Nanobody design against a bacterial metallopeptidase family protein

The target was a bacterial protein of the metallopeptidase family, or possibly one domain of it.

Target sequence: MEREEFDLIVEQCWNELPEEWKKELEEANISYEIIDLATNEIAAKAGTSPWNLLGLFSGVPKTVRHKGFEPMAFPDRITVFRLPIMSRVFDIENLRKTIKHVLYHEIGHYFGLSEDELRQAQGDPL

Starting nanobody (VHH) sequence: QVQLQESGGGLVQAGGSLRLSCAGSGRTLSRYVMAWFRQAPGKEREFVSSIKRDDGSTVYRDSVKGRFTIARDNAANAVYLQMNSLKPEDTAVYYCAAKEPGSLYAYWGQGTQVTVSS

Here is the predicted structure of the unmutated complex.
């Protein structure tokens, strides 16, 4: 699958997110990016290896955004890692499900959800 | 173009071991990302493990990490899955699959049954 086709599918999955989430992310100036593979440094900070890192939220969670931190805001991004995802999927439907799962997971970290809460929410679009 | 044939499945007691083999013909497997998938009755097919073409790095689903080992043998034109400490939840049909980097898995074997009894 060409990189451009993968990118279009991620865009489609992003647009299919719950409207409440899309509105909040836009207001918070949080966007996504697509990178082929994490560096060793990035993956280690996430507690894993590059080929096991499918997505990442980089930024300040909602729960701490207004707690007196001055505007030293980093660029807030949700990163989708193409090659690890492609290593795990076997067809287009499975690819879409995997991308949606990754997006839900990383956006959930922005909202401050626990791993258990994220697991419960992934079968229920808000 | 490449054809894959799995072997080594069977019935094994919980705690036992099996070694699955995936033989390639038509093309060398060294050009592909190789993976194992599995599917239990009534469940979706799921990723088990992969081995990269370029650097030989391996990836495992969390539930098999530390118990399963994927290996490539270019001389035999084969890929293996060593499965140790088998559990009843590992019962499934195991599929060998191949893809070119950046593509979906286009080449599949017929599958081999693994049954783990308690």
């Amino acid at each position: 699958m060409e990189r451009e086709e993968f990118d279009l599918i991620v865009e489609q999955c992003w647009n299919e997110l719950p409207e409440e989430w899309k509105k909040e992310l836009e207001e918070a100036n949080i966007s996504y990016e697509i990178i082929d593979l994490a560096t060793n440094e990035i993956a280690a900070k996430a507690g894993t290896s590059p080929w096991n890192l499918l997505g990442l939220f980089s930024g300040v969670p909602k729960t701490v955004r207004h707690k007196g931190f001055e505007p030293m805001a980093f660029p807030d991004r949700i990163t989708v890692f193409r090659l690890p995802i492609m290593s795990r999927v076997f067809d287009i439907e499975n690819l879409r499900k995997t991308i949606k799962h990754v997006l839900y997971h990383e956006i959930g970290h922005y909202f401050g959800l626990s791993e258990d809460e994220l697991r419960q929410a992934q079968g229920d679009p808000l | 173009q490449v054809q894959l044939q799995e072997s080594g499945g069977g019935l094994v007691q919980a705690g036992g071991s099996l070694r699955l083999s995936c033989a390639g013909s038509g093309r060398t497997l060294s050009r592909y990302v190789m993976a194992w998938f599995r599917q239990a009755p009534g469940k979706e097919r799921e990723f088990v493990s992969s081995i990269k073409r370029d650097d030989g790095s391996t990836v495992y689903r969390d539930s098999v990490k530390g118990r399963f080992t994927i290996a490539r043998d270019n001389a035999a034109n084969a890929v293996y899955l060593q499965m140790n400490s088998l559990k009843p939840e590992d019962t499934a049909v195991y599929y060998c699959a191949a893809k070119e980097p950046g593509s979906l898995y286009a080449y599949w074997g017929q599958g081999t049954q693994v049954t783990v009894s308690s």

The site on the target comprised the N-terminus, the helical residues Trp51 and Asn52, a stretch of helix and loop between Arg82 and Lys97, and residues near the C-terminus. All structures and binding outcomes here were computed, and none was measured experimentally. Numbering is sequential along each chain and follows no antibody scheme. Each mutant was made from, and compared with, the best design so far, called the parent.

1. Predicted affinity for the target after T58W was about the same. The change put a large aromatic ring into CDR2, but neither the starting design nor the mutant could be placed reliably on the target. The starting design remained the parent.

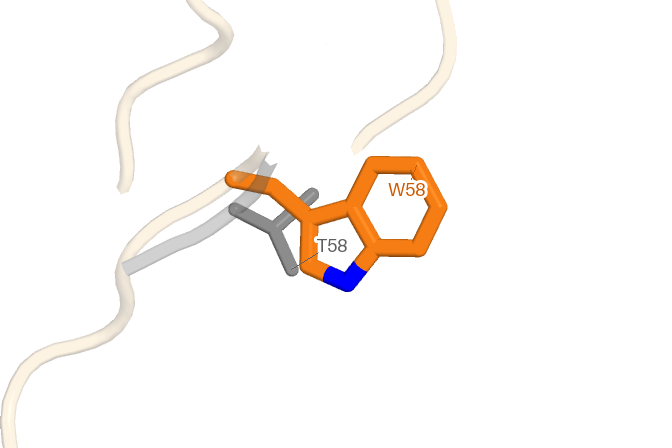
T58W, with the old side chain gray and the new one orange; target residues, blue in close-ups, are too distant to appear here. In every panel, a dashed line is a polar contact in that particular model; the text goes by what most predictions agree on, which may be fewer bonds.

2. The G102T+S103T+L104I mutant's engagement with the target was predicted to fade. Three consecutive beta-branched residues may have restricted the shape of CDR3, but with neither design reliably docked, contacts offered no explanation.

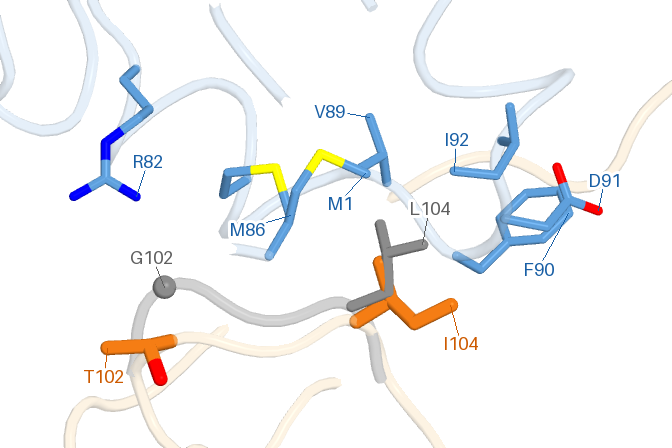
L104I and G102T with target residues including Met1, Arg82 and Met86.

3. When L104Y was put into the binder, predicted affinity rose. A defined binding mode emerged, with the new CDR3 tyrosine against target Met1, Met86, Val89, Phe90, Asp91 and Leu95. Its broad ring probably helped by covering this largely hydrophobic patch. This mutant became the parent.

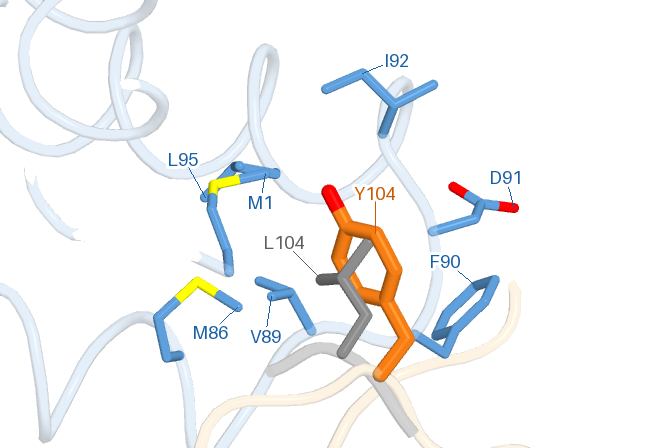
L104Y with target residues including Met86, Val89, Phe90 and Leu95.

4. For S57N+K99E+Y105F, the direction of predicted binding was steeply downward. In the parent, binder Ser57 grazed target Trp51, and binder Lys99 grazed target Met86 and Ser87. Binder Tyr105 hydrogen-bonded to the target's Ser87 backbone and lay against its Phe90. The mutant had no dependable placement. Removing the tyrosine hydroxyl or reversing the charge at 99 could have contributed, but neither was isolated.

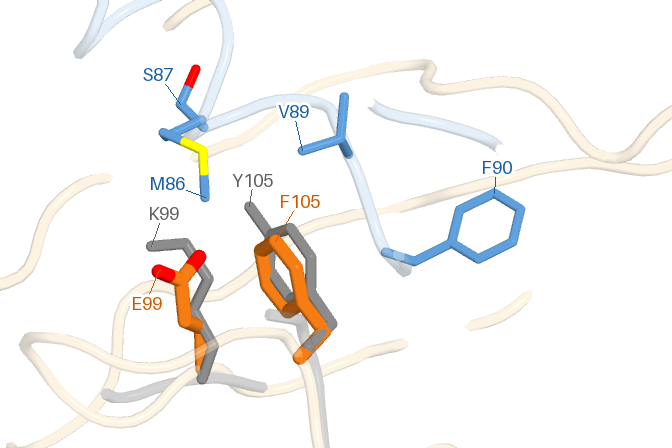
Y105F and K99E overlaid on the parent's pose, with target Met86, Ser87, Val89 and Phe90.

5. In the computational screen, T58A+Y104F+Y105A was predicted to weaken binding. Binder Thr58 had only brushed target Trp51 and Asn52, whereas the two tyrosines had covered the hydrophobic patch and bonded to the target's Ser87 backbone. Docking became uncertain, plausibly because one tyrosine lost its hydroxyl and the other its whole ring.

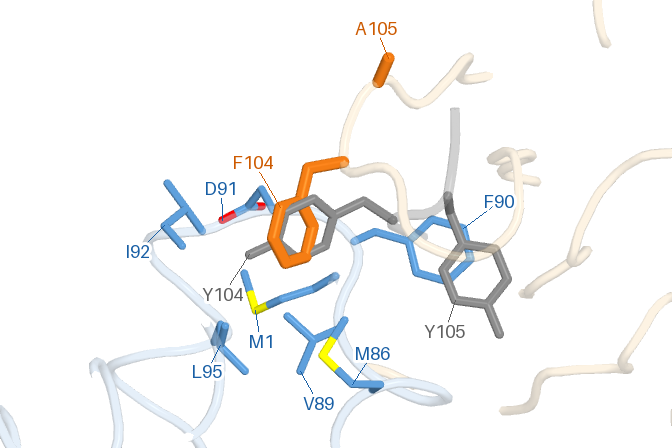
Y104F and Y105A with target residues including Met86, Val89 and Phe90.

6. Following K52T+G102D+Y104L, the target was expected to be bound better than by the parent. Binder Asp102 kept glycine's backbone hydrogen bond with target Met1 and added a salt bridge to target Arg82. The restored Leu104 lay against target Met86, Asp91 and Ile92, a smaller footprint than tyrosine's. Binder Thr52 met target Trp51 as lysine had, now joined by binder Ser57. Binder Tyr60 lost its backbone hydrogen bond to target Asn52, and binder Tyr105 left target Phe90. The salt bridge may have offset these losses, although the three changes were not separated. All were carried forward.

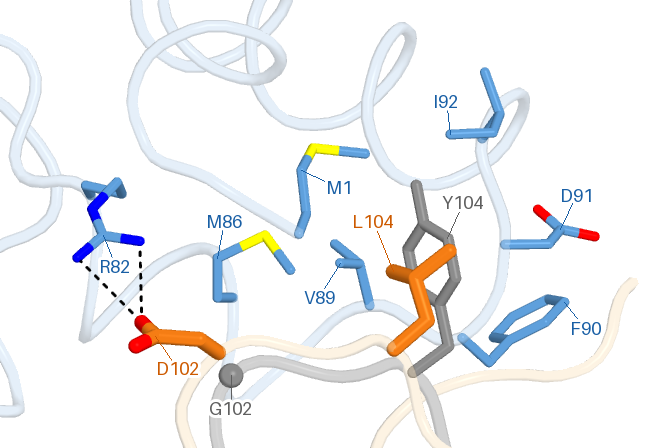
Y104L and G102D with target residues including Met1, Arg82, Met86 and Ile92.

7. Computed affinity after R31D was essentially unchanged. Neither arginine nor aspartate at this CDR1 position made lasting contact with the target, which probably explained why reversing the charge mattered little. The parent was retained.

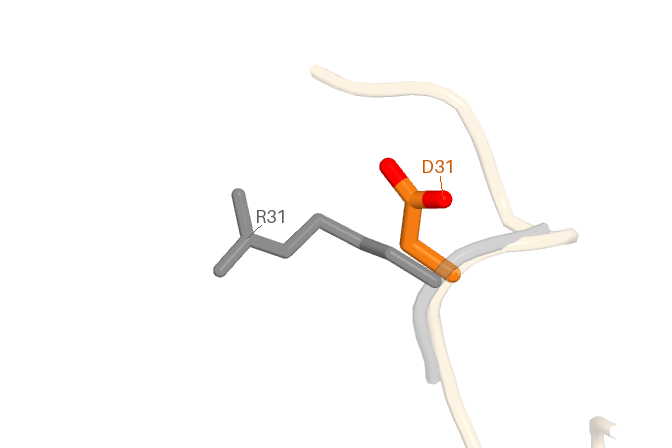
R31D, with no target residue near enough to draw.

8. The T58L+L104R+Y105S mutant's modelled engagement faded sharply, and its position became uncertain. Binder Thr58 had only skimmed target Asn52, so the CDR3 changes seemed likelier causes. Arginine brought charge to where leucine had met target Met86 and Ile92, while serine was probably too short to reproduce tyrosine's contacts with target Ser87 and Val89.

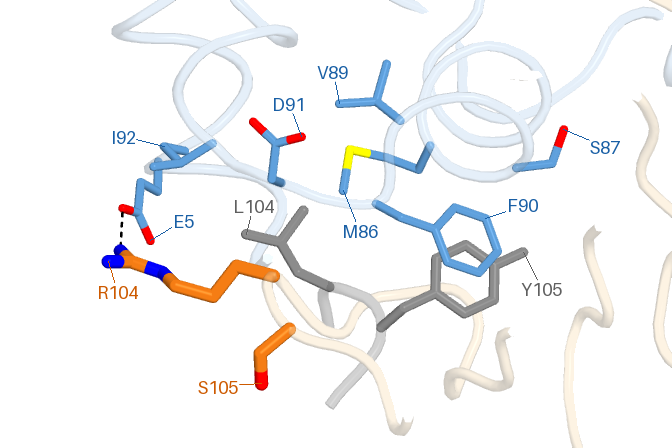
L104R and Y105S with target residues including Met86, Ser87, Val89 and Ile92.

9. When V33N+T52N+Y105A was introduced, predicted affinity fell steeply. Binder Ala105 lost tyrosine's hydrogen bond and packing, a plausible cost. The binder's new Asn52 still met target Trp51, and its Asn33 grazed target Phe90. The interface also shifted: binder Phe37 and Arg45 left target Arg88 and Phe90, and binder Val59 and Ala35 took their places. A new hydrogen bond from binder Ser57 to target Trp51 evidently did not compensate.

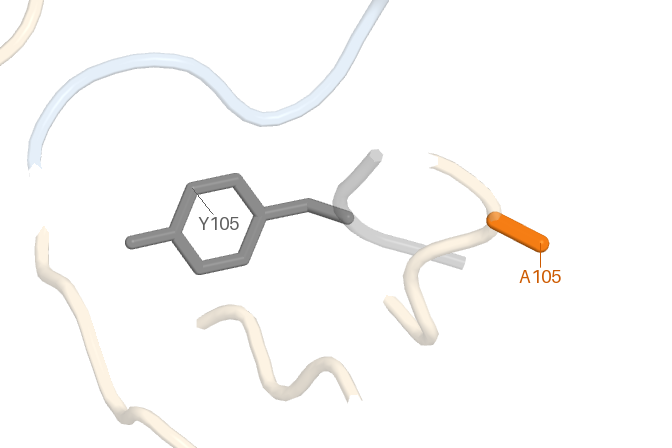
Y105A, with the parent overlaid on the mutant's pose and no target residue near enough to draw.

10. For T52L+T58I+S103I, the direction of computed binding was strongly downward. Binder Leu52 reached target Ser87 as well as Trp51, but binder positions 58 and 103 lost faint contacts with target Asn52 and Met86, respectively. Binder Phe37 and Arg45 again gave way to other residues, and binder Val59 moved from target Trp51 to Arg88. The added bulk may have forced a poorer fit.

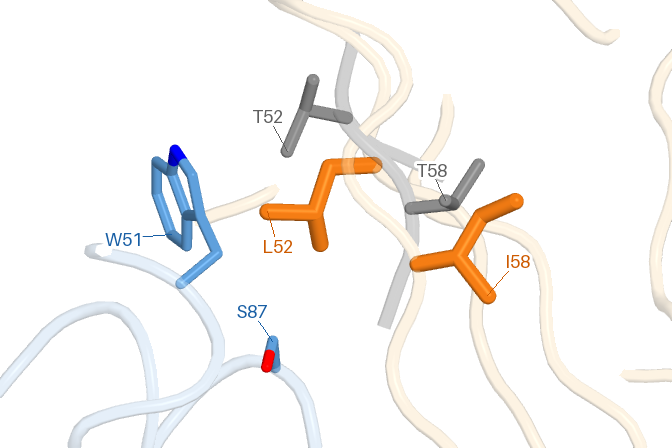
T52L and T58I with target Trp51 and Ser87.

11. In the screen, V33T was predicted to strengthen binding. Neither valine nor the similarly shaped but more polar threonine held a steady target contact from this CDR1 position, so the effect was probably indirect. Elsewhere, binder Asp54 gained packing against target Trp51, as did binder Leu104 against target Val89, while binder Asp102 came near the like-charged target Glu2. This mutant became the parent.

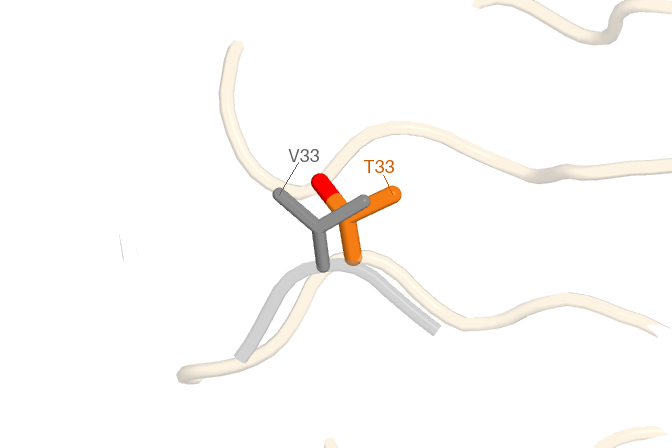
V33T, with no target residue within drawing distance.

12. Following T52S+K99V+D102G, the target was expected to be bound far worse than by the parent, and no reliable complex emerged. Glycine removed the carboxylate that had paired with target Arg82, serine trimmed a side chain resting on target Trp51, and valine replaced a lysine that grazed target Met86. An earlier parent had docked with Gly102, so the missing salt bridge was probably not the whole explanation.

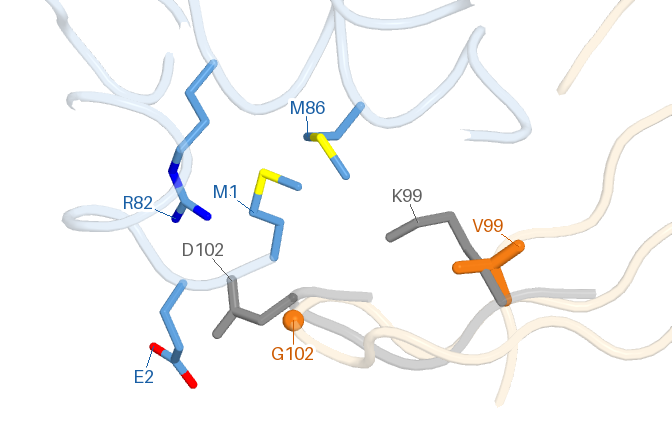
D102G and K99V overlaid on the parent's pose, with target Met1, Glu2, Arg82 and Met86.

13. Predicted affinity after K99P was greatly reduced, and the binder lost its defined placement. The marginal contact between binder Lys99 and target Met86 hardly accounted for this. Proline restricts the backbone and lacks an amide hydrogen, so it may have distorted the base of CDR3.

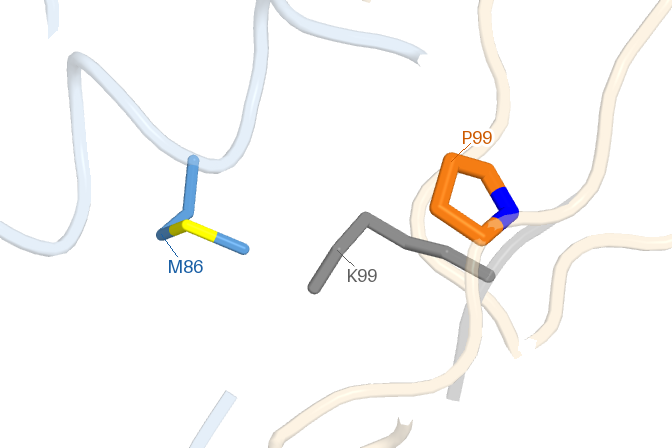
K99P overlaid on the parent's pose, with target Met86.

14. The D102N mutant's engagement was predicted to remain about steady. Asparagine kept the backbone bond with target Met1, replaced the salt bridge to target Arg82 with a hydrogen bond, and rested against target Glu2 without repulsion. Losing an attraction and a repulsion together may have balanced out. The parent kept Asp102.

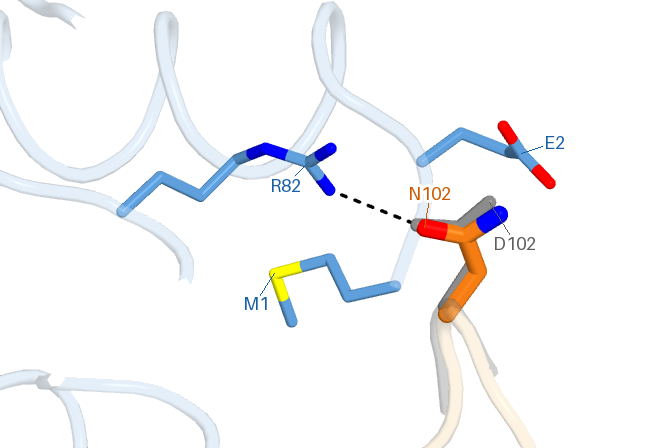
D102N with target Met1, Glu2 and Arg82.

15. When D102I was put into the binder, computed affinity fell. The backbone bond with target Met1 survived, but the interaction with target Arg82 disappeared. Isoleucine and asparagine both removed the charge, so the contrast between them suggested that a polar partner for that arginine mattered more than charge itself.

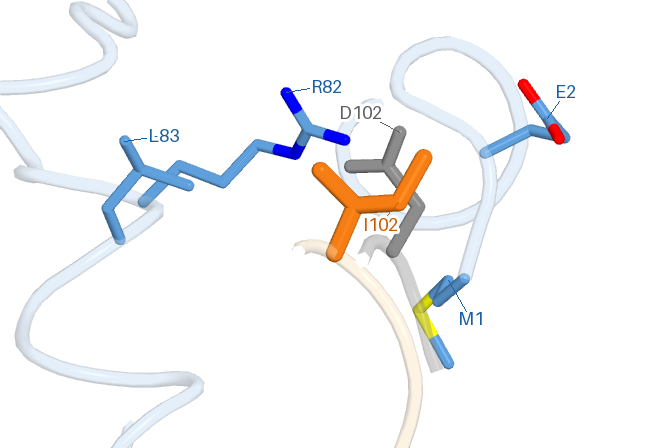
D102I with target Met1, Glu2, Arg82 and Leu83.

16. For T52Y+D55T+Y105F, predicted binding moved sharply downward. Binder Phe105 still touched target Ser87 but lost the hydrogen bond to its backbone and the contact with target Val89. At target Trp51, binder position 52 kept its packing and 55 its faint contact, while binder Asp54 disengaged. The missing hydroxyl was a plausible, unisolated cause, and relief of the repulsion near target Glu2 did not make up the loss.

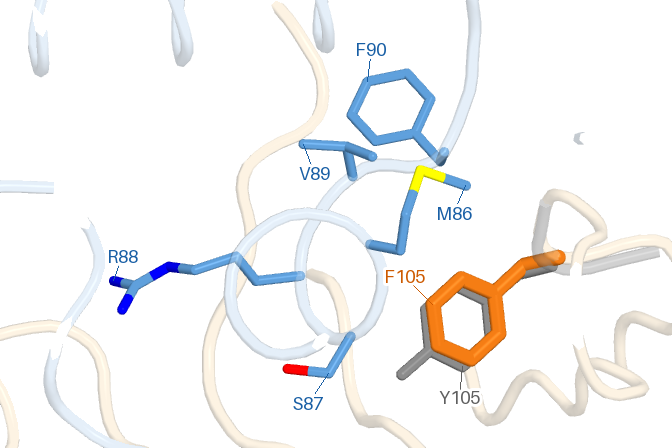
Y105F with target residues Met86 through Phe90.

17. In the screen, L104R was predicted to weaken binding greatly. Leucine had nestled among target Met86, Val89, Asp91 and Ile92, whereas the arginine mutant could not be placed with confidence. Despite the nearby aspartate, this mostly nonpolar patch seemed unable to accommodate a long, charged side chain.

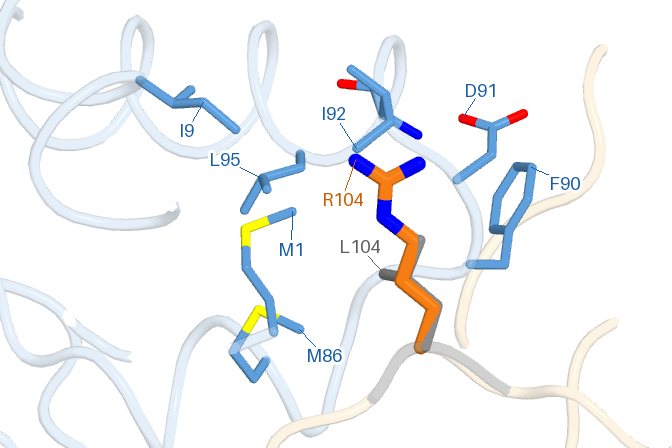
L104R overlaid on the parent's pose, with target residues including Met86, Asp91 and Ile92.

The best design was mutant 11, which differed from the start by V33T+K52T+G102D. It had a confidently modelled interface and was predicted to bind far better than the starting nanobody.

Final sequence: QVQLQESGGGLVQAGGSLRLSCAGSGRTLSRYTMAWFRQAPGKEREFVSSITRDDGSTVYRDSVKGRFTIARDNAANAVYLQMNSLKPEDTAVYYCAAKEPDSLYAYWGQGTQVTVSS

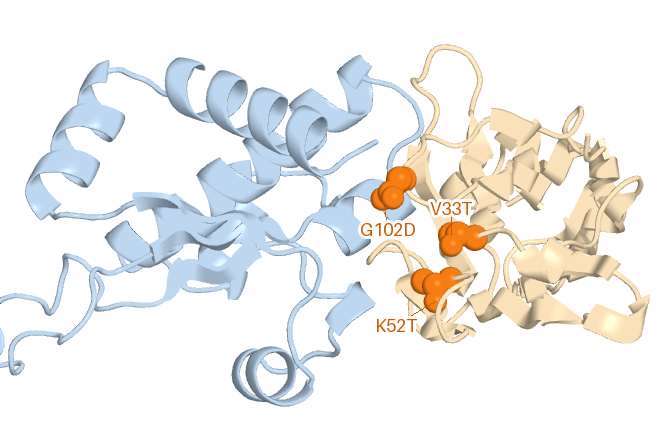
The final complex, with the target pale blue, the binder pale orange and side chains differing from the start as orange spheres.

The predictions favored a binder with three kinds of side chain in CDR3. Position 102 did best with aspartate or asparagine, polar partners for target Arg82. Position 104 suited an uncharged residue covering the patch around target Met86: tyrosine beat leucine in the starting background, but leucine served in the best design. Tyrosine at 105 supplied both packing and a hydrogen bond to the target's Ser87 backbone. Every mutant replacing it fared worse, although each carried other changes too.

Outside CDR3, the favored arrangement gathered binder Thr52, Asp54, Ser57 and Val59 around target Trp51, with threonine preferred to valine at binder position 33. In the framework, Phe37, Arg45, Phe47 and Trp108 together covered target Arg88 and Phe90, while binder Glu44 paired with target Lys97 and binder Asp62 met target Pro125; none of these framework positions was varied. The predictions most clearly disfavored proline at binder position 99, arginine at 104 and, less severely, isoleucine at 102.